Biochemist: A histidine sits in a loop of our target, beside a strand to which a binder can pair its own backbone. The target is a CAP domain-containing protein from Aquabacterium.

Its sequence is: MTQHRTSPLVVRSPVRRVVRRVVRRLGALLLAAALAPAVQAGADAAYADRVFAAINGYRQSQGLEPLRVSAALTALAAEHSAAMAGQHRPSHDGFAGRVERTSSSLCVENVAHNFQVPETVINGWRRVSTHHRNLLEPRVAFAGVAMNDRYVTFFACDLGE

The starting minibinder is: MKKKKYKNFEYEFEPYFYPGPGSPPPFPAGFRVIARAPPSELTEEERKEREELLKEFKKAEDEMYEKYKELKKEEE

This is the structural model for those sequences.
């Protein structure tokens, strides 16, 4: 009776494999859960950047200067998008106060809700004359765009402060 | 479309309602402010007029939102 293959069947314990898979999946789930707010904030910013780019693409196609991003106007837009999300409705509530918190003499604002594709937001705004004019306002030079829970705010002013 | 023009500021508000089939339509709204003077330079009368105008716009916005909600219910 000669030695059978010297490589015995390695019967790995199914419990050890299950534990390693469960630990890896639980570790990934815990890491994903700990990162979820930051990942959502990044997705919201990416959405807003695409809306901003679509606005500037449209402005340039109409012979206008592109708007410049302003951190101050972006913060005001984000505040308002969060307020709309918290109230579960679009609104211009607090617009006069937002203007007063700038150094600007002219501001425009558009809001939107529930556009799945960011670039299509401007299609909705282009259908309504005042919203359309806001996209093409030649006297504004700075803007902020923010999204929260599908609520979008575009806030643009003649100054970025 | 509602448009108000005062000595030191201008507001435009156009409530939008697009009745259509399917998913609820987006609720697009916009304001314009054209101010010839900073808000700190408004007279007391101009501040009162602005407050009344903003109340009027808020009311119109709320009424349009209620109509939007009713249409959304009928489409579901």

How do they meet?

Structural biologist: Every structure and outcome here is a computed prediction, untested by experiment. The binder's third strand runs past that histidine, His92, and pairs with the target's Val111, while its second strand and its helix flank the contact. The binder has 76 residues, so any higher number belongs to the target. We compare each step with the best design so far, the reference.

Biochemist: The first step changes the third strand: proline 28 to isoleucine, glycine 30 to glutamine and valine 33 to alanine. Pro28 grazes Trp125 and its neighbors, Gly30's backbone bonds to His92 and His131, and Val33 touches Phe95. Tell me what this does to affinity.

Structural biologist: Raises it, in the prediction, so this becomes the reference. Ile28 settles against Ala112, Phe115, Trp125 and His131. Gln30 adds hydrogen bonds to Thr130 and Asn134, and Ala33 pairs its backbone with Cys107. Filling a hydrophobic patch and satisfying polar groups could both help, but the credit is shared.

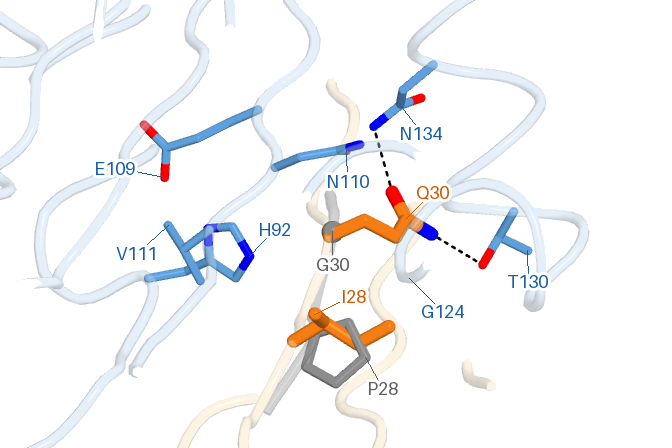
Proline 28 to isoleucine and glycine 30 to glutamine near His92, Thr130 and Asn134, with old side chains gray, new ones orange and target residues blue. Each close-up shows one of several predicted models, with close polar atoms joined by dashes; only those that persist from model to model count as bonds in the text.

Biochemist: Next is proline 39 to phenylalanine, in a loop where the proline rests on Glu100. Is binding better, or not?

Structural biologist: Far better, as modelled, and we keep it. Phe39 lies against Val99 and Ser105. Its broad ring probably buries nonpolar surface that proline can't reach.

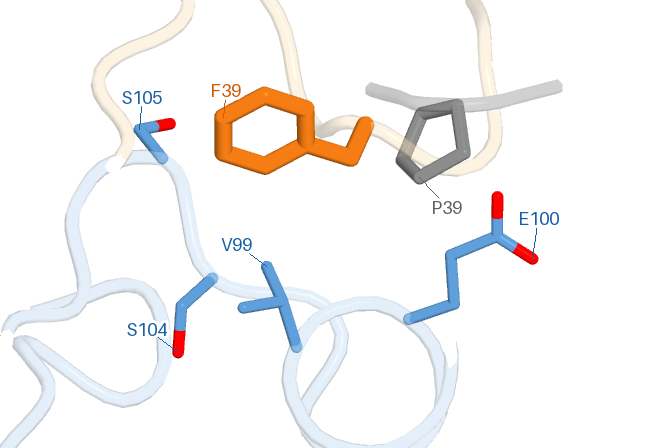
Proline 39 to phenylalanine near Val99, Glu100 and Ser105, with the old binder laid onto the new pose.

Biochemist: Now alanine 37 to leucine, aspartate 62 to glutamine and tyrosine 68 to asparagine. Ala37 brushes Ser105. On the helix, Asp62 forms a salt bridge with Arg89 and Tyr68 skims His113. Is binding lost?

Structural biologist: Yes, predicted binding declines, so the reference stands. Gln62 still hydrogen-bonds to Arg89, but without the charge attraction, which may be the cost. Leu37 and Asn68 find no lasting contact.

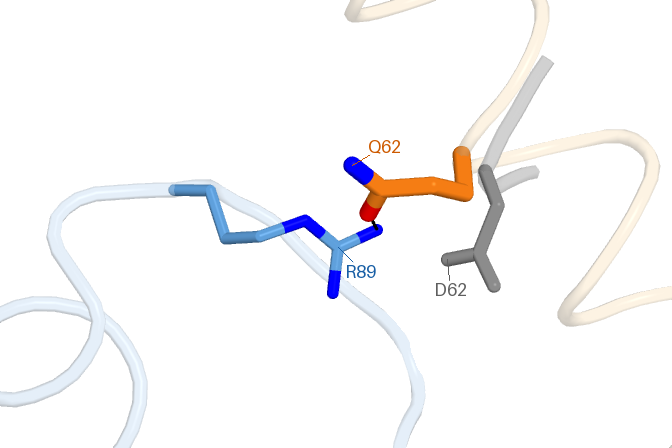
Aspartate 62 to glutamine beside Arg89.

Biochemist: Take glutamate 14 to aspartate, proline 26 to alanine and phenylalanine 31 to histidine. Second-strand Glu14 contacts Thr130 and His131. In the third strand, Pro26 touches Asn114 and Phe115, and Phe31 covers His92 and Phe95. In which direction does this push binding?

Structural biologist: Downward, by the prediction, and we drop it. Asp14 stops packing against His131, and Ala26 lets go of Asn114. His31 keeps both ring contacts but loses a backbone bond to His92. A more polar ring may suit Phe95 less well.

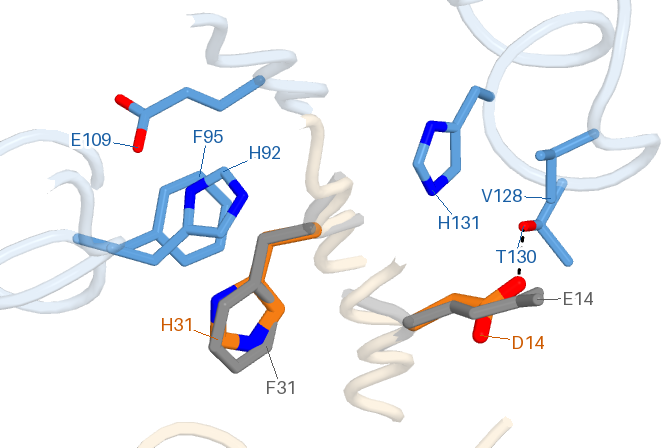
Phenylalanine 31 to histidine and glutamate 14 to aspartate near His92, Phe95, Thr130 and His131.

Biochemist: Then proline 26 to serine, alanine 29 to leucine and phenylalanine 31 to isoleucine. Pro26 and Phe31 sit as before, and Ala29 makes backbone bonds to His92, Val111 and His131. What does this do to affinity?

Structural biologist: Raises the computed affinity, and all three carry forward. Ser26 hydrogen-bonds to Asn114's backbone. Leu29 nestles among Pro90, Ser91, His92 and Val111, and Ile31 adds packing against Glu109. Leucine plausibly fills space that alanine leaves empty, and isoleucine's branched shape generally suits strands.

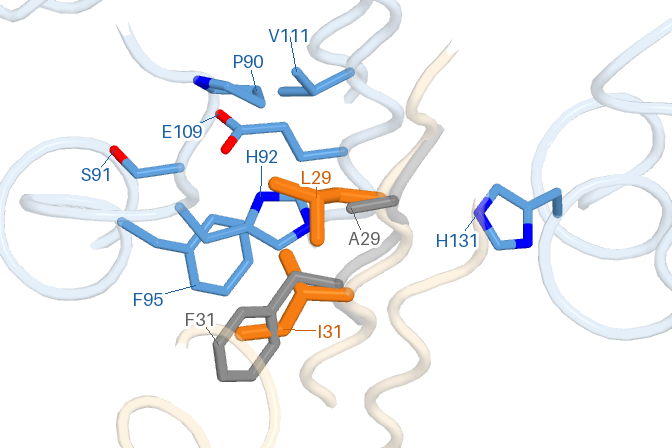
Alanine 29 to leucine and phenylalanine 31 to isoleucine near Pro90, His92, Phe95 and Val111.

Biochemist: What about isoleucine 28 to threonine, isoleucine 31 to tyrosine and phenylalanine 39 to proline? Ile28 occupies the Trp125 patch, Ile31 touches His92, Phe95 and Glu109, and Phe39 sits on Val99 and now pairs its backbone with Ser104. Is binding better?

Structural biologist: No, it's predicted to be far worse, and the reference stays. Thr28 loses Ala112 and His131, Tyr31 stops packing on Glu109, and Pro39 returns to Glu100. Undoing the helpful substitution at 39 probably explains part of the fall.

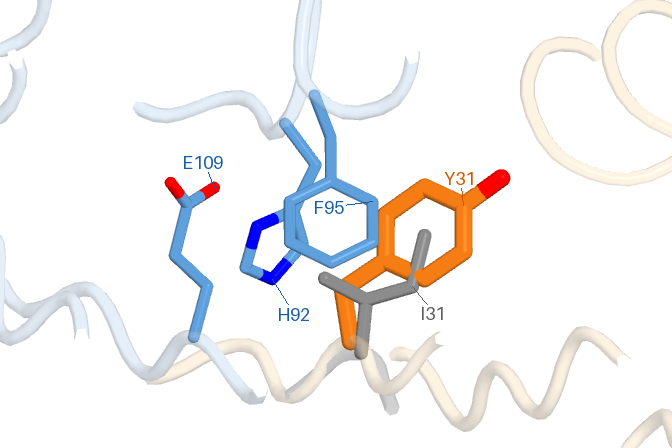
Isoleucine 31 to tyrosine near His92, Phe95 and Glu109.

Biochemist: Consider glutamate 14 to serine, phenylalanine 27 to methionine and phenylalanine 39 to threonine. Glu14 lies on Thr130 and His131, third-strand Phe27 touches Pro90 and pairs with His113, and Phe39 covers Val99. Is binding lost?

Structural biologist: Yes, the modelled decline is steep, so none is kept. Ser14 holds on to Thr130, and Met27 repeats the phenylalanine's contacts. Thr39 hydrogen-bonds to Glu100 but abandons Val99, Ser104 and Ser105, which looks like the costliest trade.

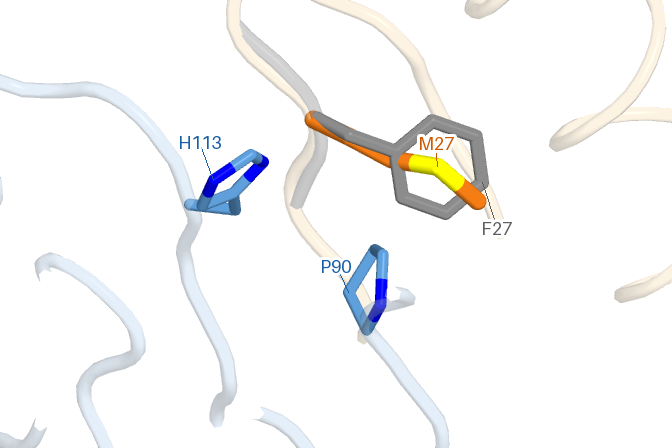
Phenylalanine 27 to methionine beside Pro90 and His113.

Biochemist: Next come leucine 29 to asparagine, alanine 33 to phenylalanine and tyrosine 68 to histidine. Leu29 sits between Pro90 and Val111, Ala33 touches Phe95, and Tyr68 grazes His113 and Asn114. Which way does binding move?

Structural biologist: Sharply downward in the prediction, and we set these aside. Asn29 packs only against His92, and His68 has no stable partner. Phe33 reaches Val99, but Phe39 loses its bond to Ser104. Both a polar residue at 29 and crowding from 33 are plausible causes.

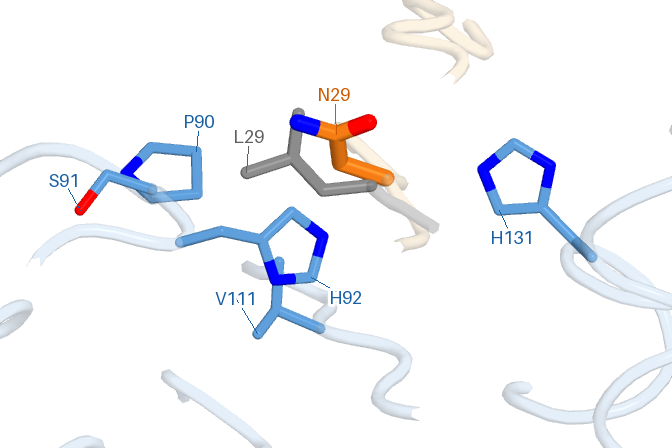
Leucine 29 to asparagine near Pro90, His92 and Val111.

Biochemist: Now isoleucine 31 to glutamate and tyrosine 65 to arginine. Ile31 contacts His92, Phe95 and Glu109, while Tyr65, on the helix, bonds to His88's backbone and leans on Arg89 and Pro90. Tell me the effect on affinity.

Structural biologist: It lowers predicted affinity greatly, so we keep the reference. No reliable pose emerges, but repulsion is a reasonable guess, since Glu31 would face Glu109 and Arg65 would face Arg89.

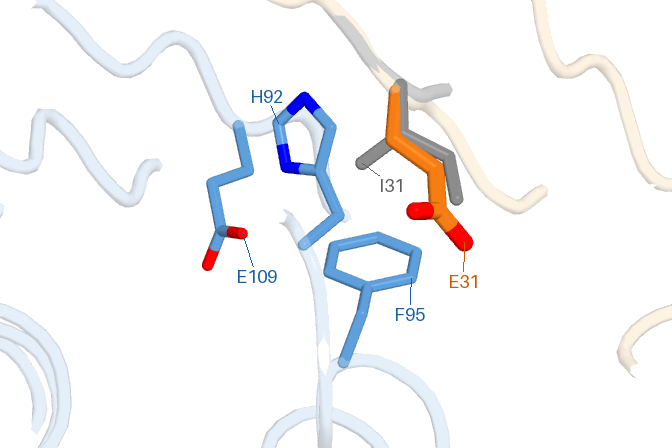
Isoleucine 31 to glutamate near His92, Phe95 and Glu109.

Biochemist: Proline 38 to leucine comes alone. That loop proline only brushes Ser103, Ser104 and Ser105. Is binding better, or not?

Structural biologist: Not better. It's computed to be far worse, with no trustworthy placement, and is discarded. Such light contacts don't explain that. Perhaps proline's rigidity shapes the loop that presents Phe39.

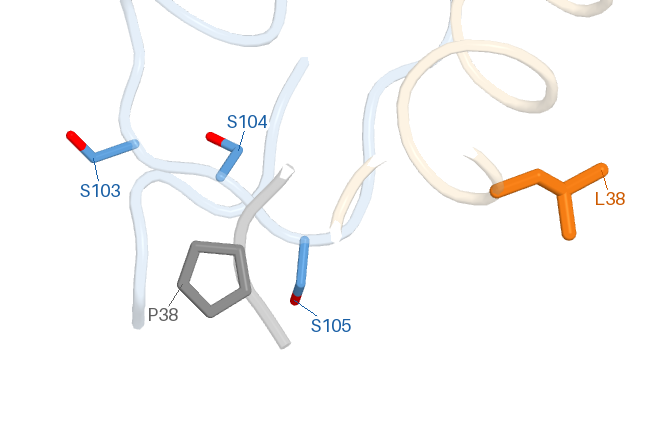
Proline 38 to leucine near Ser103, Ser104 and Ser105, with the variant laid onto the earlier pose.

Biochemist: And glutamine 30 to lysine? Gln30 packs against Thr130 and His131 and hydrogen-bonds to Asn134. Is binding lost?

Structural biologist: Yes, expected binding falls a long way, so glutamine stays. Lys30 turns toward Asn110, Val128 and Ser129, losing His131 and Asn134, and the binder's Glu14 slips off Thr130. This polar spot seems to favor a neutral amide, which can both donate and accept hydrogen bonds.

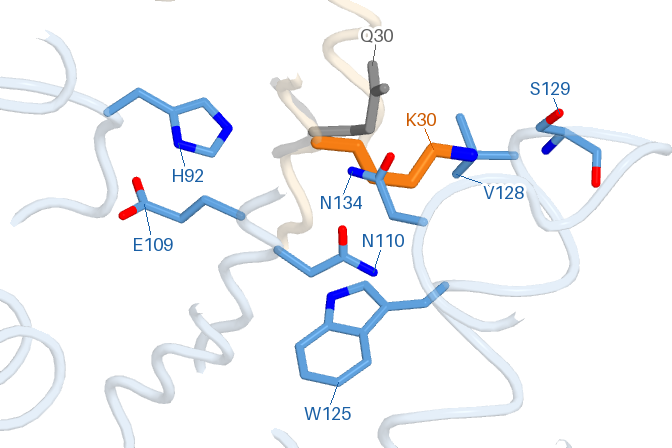
Glutamine 30 to lysine near Asn110, Val128, Ser129 and Asn134.

Biochemist: Take tyrosine 18 to phenylalanine, isoleucine 31 to leucine and phenylalanine 39 to leucine. Second-strand Tyr18 lies on Phe115 and Arg127, Ile31 on His92, Phe95 and Glu109, and Phe39 on Val99 and Ser105. In which direction does binding go?

Structural biologist: Far downward, as modelled, leaving the reference in place. Phe18 adds Gly124, but Leu31 stops packing on Glu109 and Leu39 retains only Val99. Shape apparently matters at 31 or 39, beyond simply being hydrophobic.

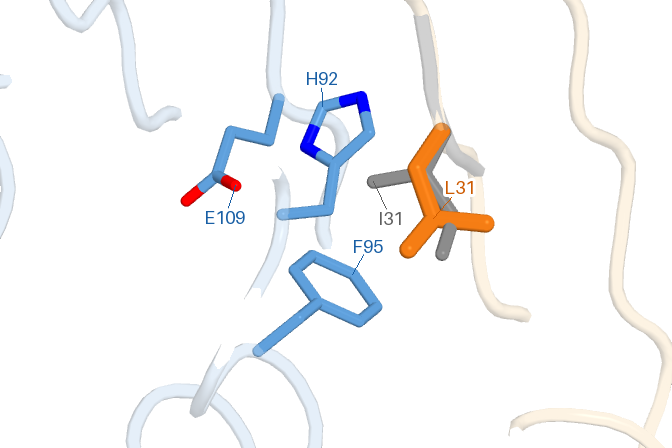
Isoleucine 31 to leucine near His92, Phe95 and Glu109.

Biochemist: Then glutamate 12 to methionine and leucine 29 to arginine. Second-strand Glu12 touches Thr130 and bridges to Arg133, and Leu29 is tucked against His92 and Val111. What happens to affinity?

Structural biologist: It drops heavily in the prediction, and we keep neither. The pose is too uncertain to read. Removing a salt bridge and forcing a charge into leucine's niche could each be responsible.

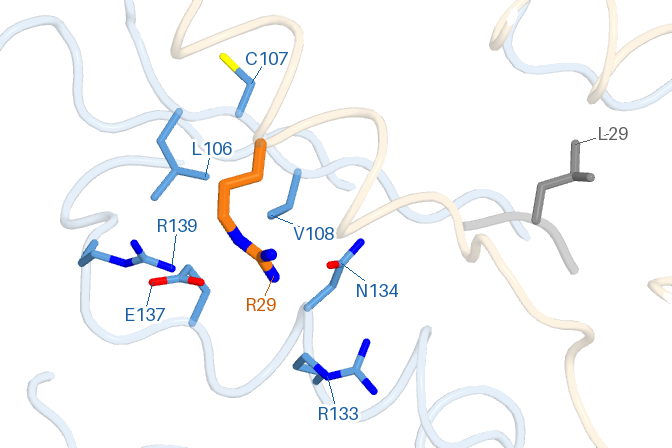
Leucine 29 to arginine, with the variant laid onto the earlier pose and Val108, Arg133 and Glu137 among the residues drawn.

Biochemist: Now glutamine 30 to glycine, at the Asn134 contact, with phenylalanine 39 to leucine, at Val99 and Ser105. Is binding better?

Structural biologist: No, it's predicted to be worse, so the reference holds. Gly30 keeps the backbone bonds to His92 and His131 but has no side chain for Thr130 or Asn134, and Leu39 shifts to Glu100. The loss is milder than with Lys30, suggesting that a mismatched side chain there costs more than an absent one.

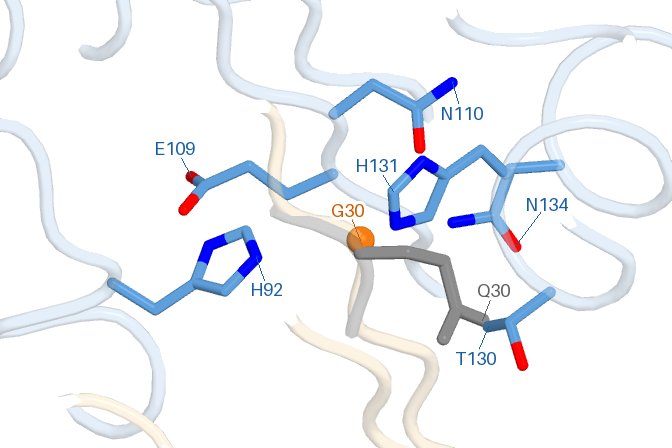
Glutamine 30 to glycine near Thr130, His131 and Asn134.

Biochemist: What of tyrosine 18 to phenylalanine with phenylalanine 27 to methionine? Tyr18 rests on Phe115 and Arg127, and Phe27 on Pro90. Is binding lost?

Structural biologist: No, the prediction shows a gain, and this becomes the reference. Phe18 adds Gly124, while Met27 keeps Pro90 and the pairing with His113. Elsewhere, Ile28 reaches Val128 and Glu61 bridges to Arg89. Shedding the hydroxyl may let the ring sit closer, though neither substitution is isolated. Both appear in earlier losing steps, where their companions probably did the damage.

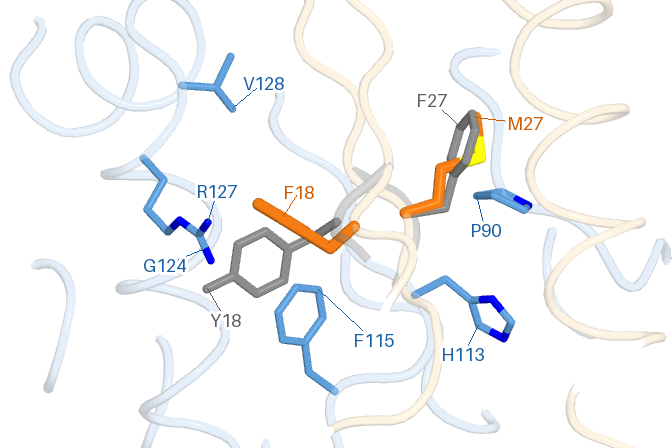
Phenylalanine 27 to methionine and tyrosine 18 to phenylalanine near Pro90, His113, Phe115 and Gly124.

Biochemist: Next is arginine 50 to glutamine. That helix arginine touches Ala96 and forms a salt bridge with Glu100. Which way does this push binding?

Structural biologist: Nowhere much. Computed binding stays about the same, and we retain arginine. Gln50 merely grazes Ala96. The bridge seems dispensable, perhaps because the binder's Arg47 also pairs with Glu100.

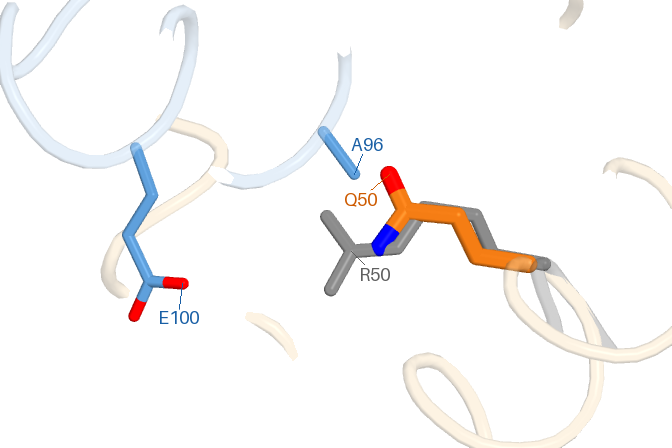
Arginine 50 to glutamine beside Ala96 and Glu100.

Biochemist: Take glutamate 12 to proline, methionine 27 to phenylalanine and arginine 50 to isoleucine. Glu12 bridges to Arg133, Met27 touches Pro90, and Arg50 bridges to Glu100. Tell me what this does to affinity.

Structural biologist: Lowers it drastically, as predicted, with no dependable pose, so none is kept. Phe27 works in earlier references and Arg50 looks replaceable, so I suspect Pro12, which removes a salt bridge and may break the second strand.

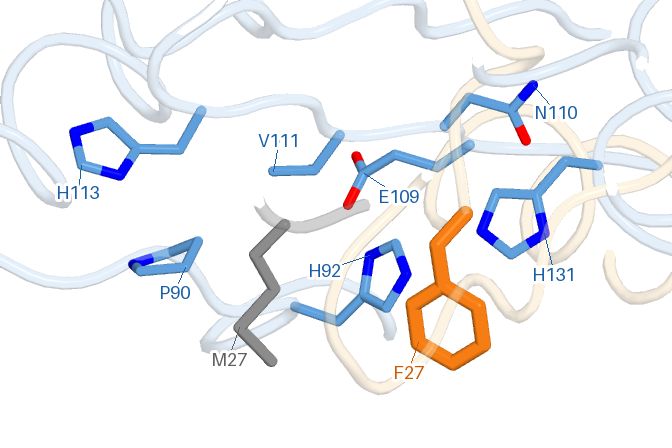
Methionine 27 to phenylalanine near Pro90 and His113, with the variant laid onto the earlier pose.

Biochemist: Which design is best overall?

Structural biologist: The reference that adds Phe18 and Met27. It has a confidently modelled interface and is predicted to bind far better than the start.

Its sequence is: MKKKKYKNFEYEFEPYFFPGPGSPPSMILQIRAIARAPFSELTEEERKEREELLKEFKKAEDEMYEKYKELKKEEE

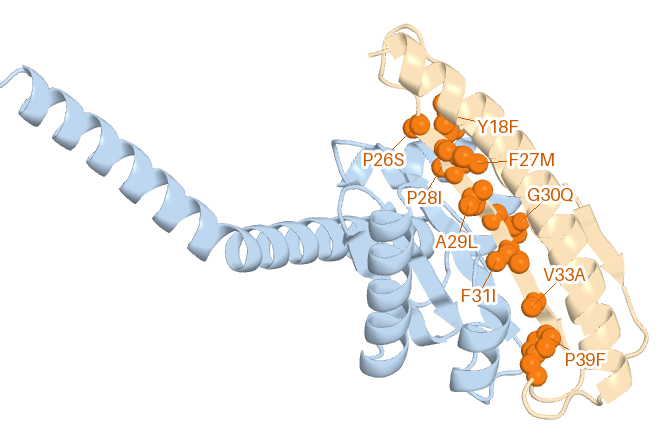
The whole final complex, with the target pale blue, the binder pale orange and side chains that differ from the start as orange spheres.

Biochemist: So what does this target want from a binder?

Structural biologist: The predictions favor a strand paired along the target's edge from Ser105 to His113. It carries isoleucine at 28 against Phe115 and Trp125, leucine at 29 by Pro90 and His92, glutamine at 30 toward Asn134, and isoleucine at 31 on Phe95. The clearest single gain is phenylalanine at 39 over Val99, and the proline before it should stay. Phe18 and Met27 help as a pair, and acidic residues at 12 and 62 complement Arg133 and Arg89, while Arg50 matters little.

They disfavor lysine at 30, smaller residues at 39, polar or charged ones at 29 and 31, and proline within the second strand, though only the lysine is tested on its own as a substitution into the reference.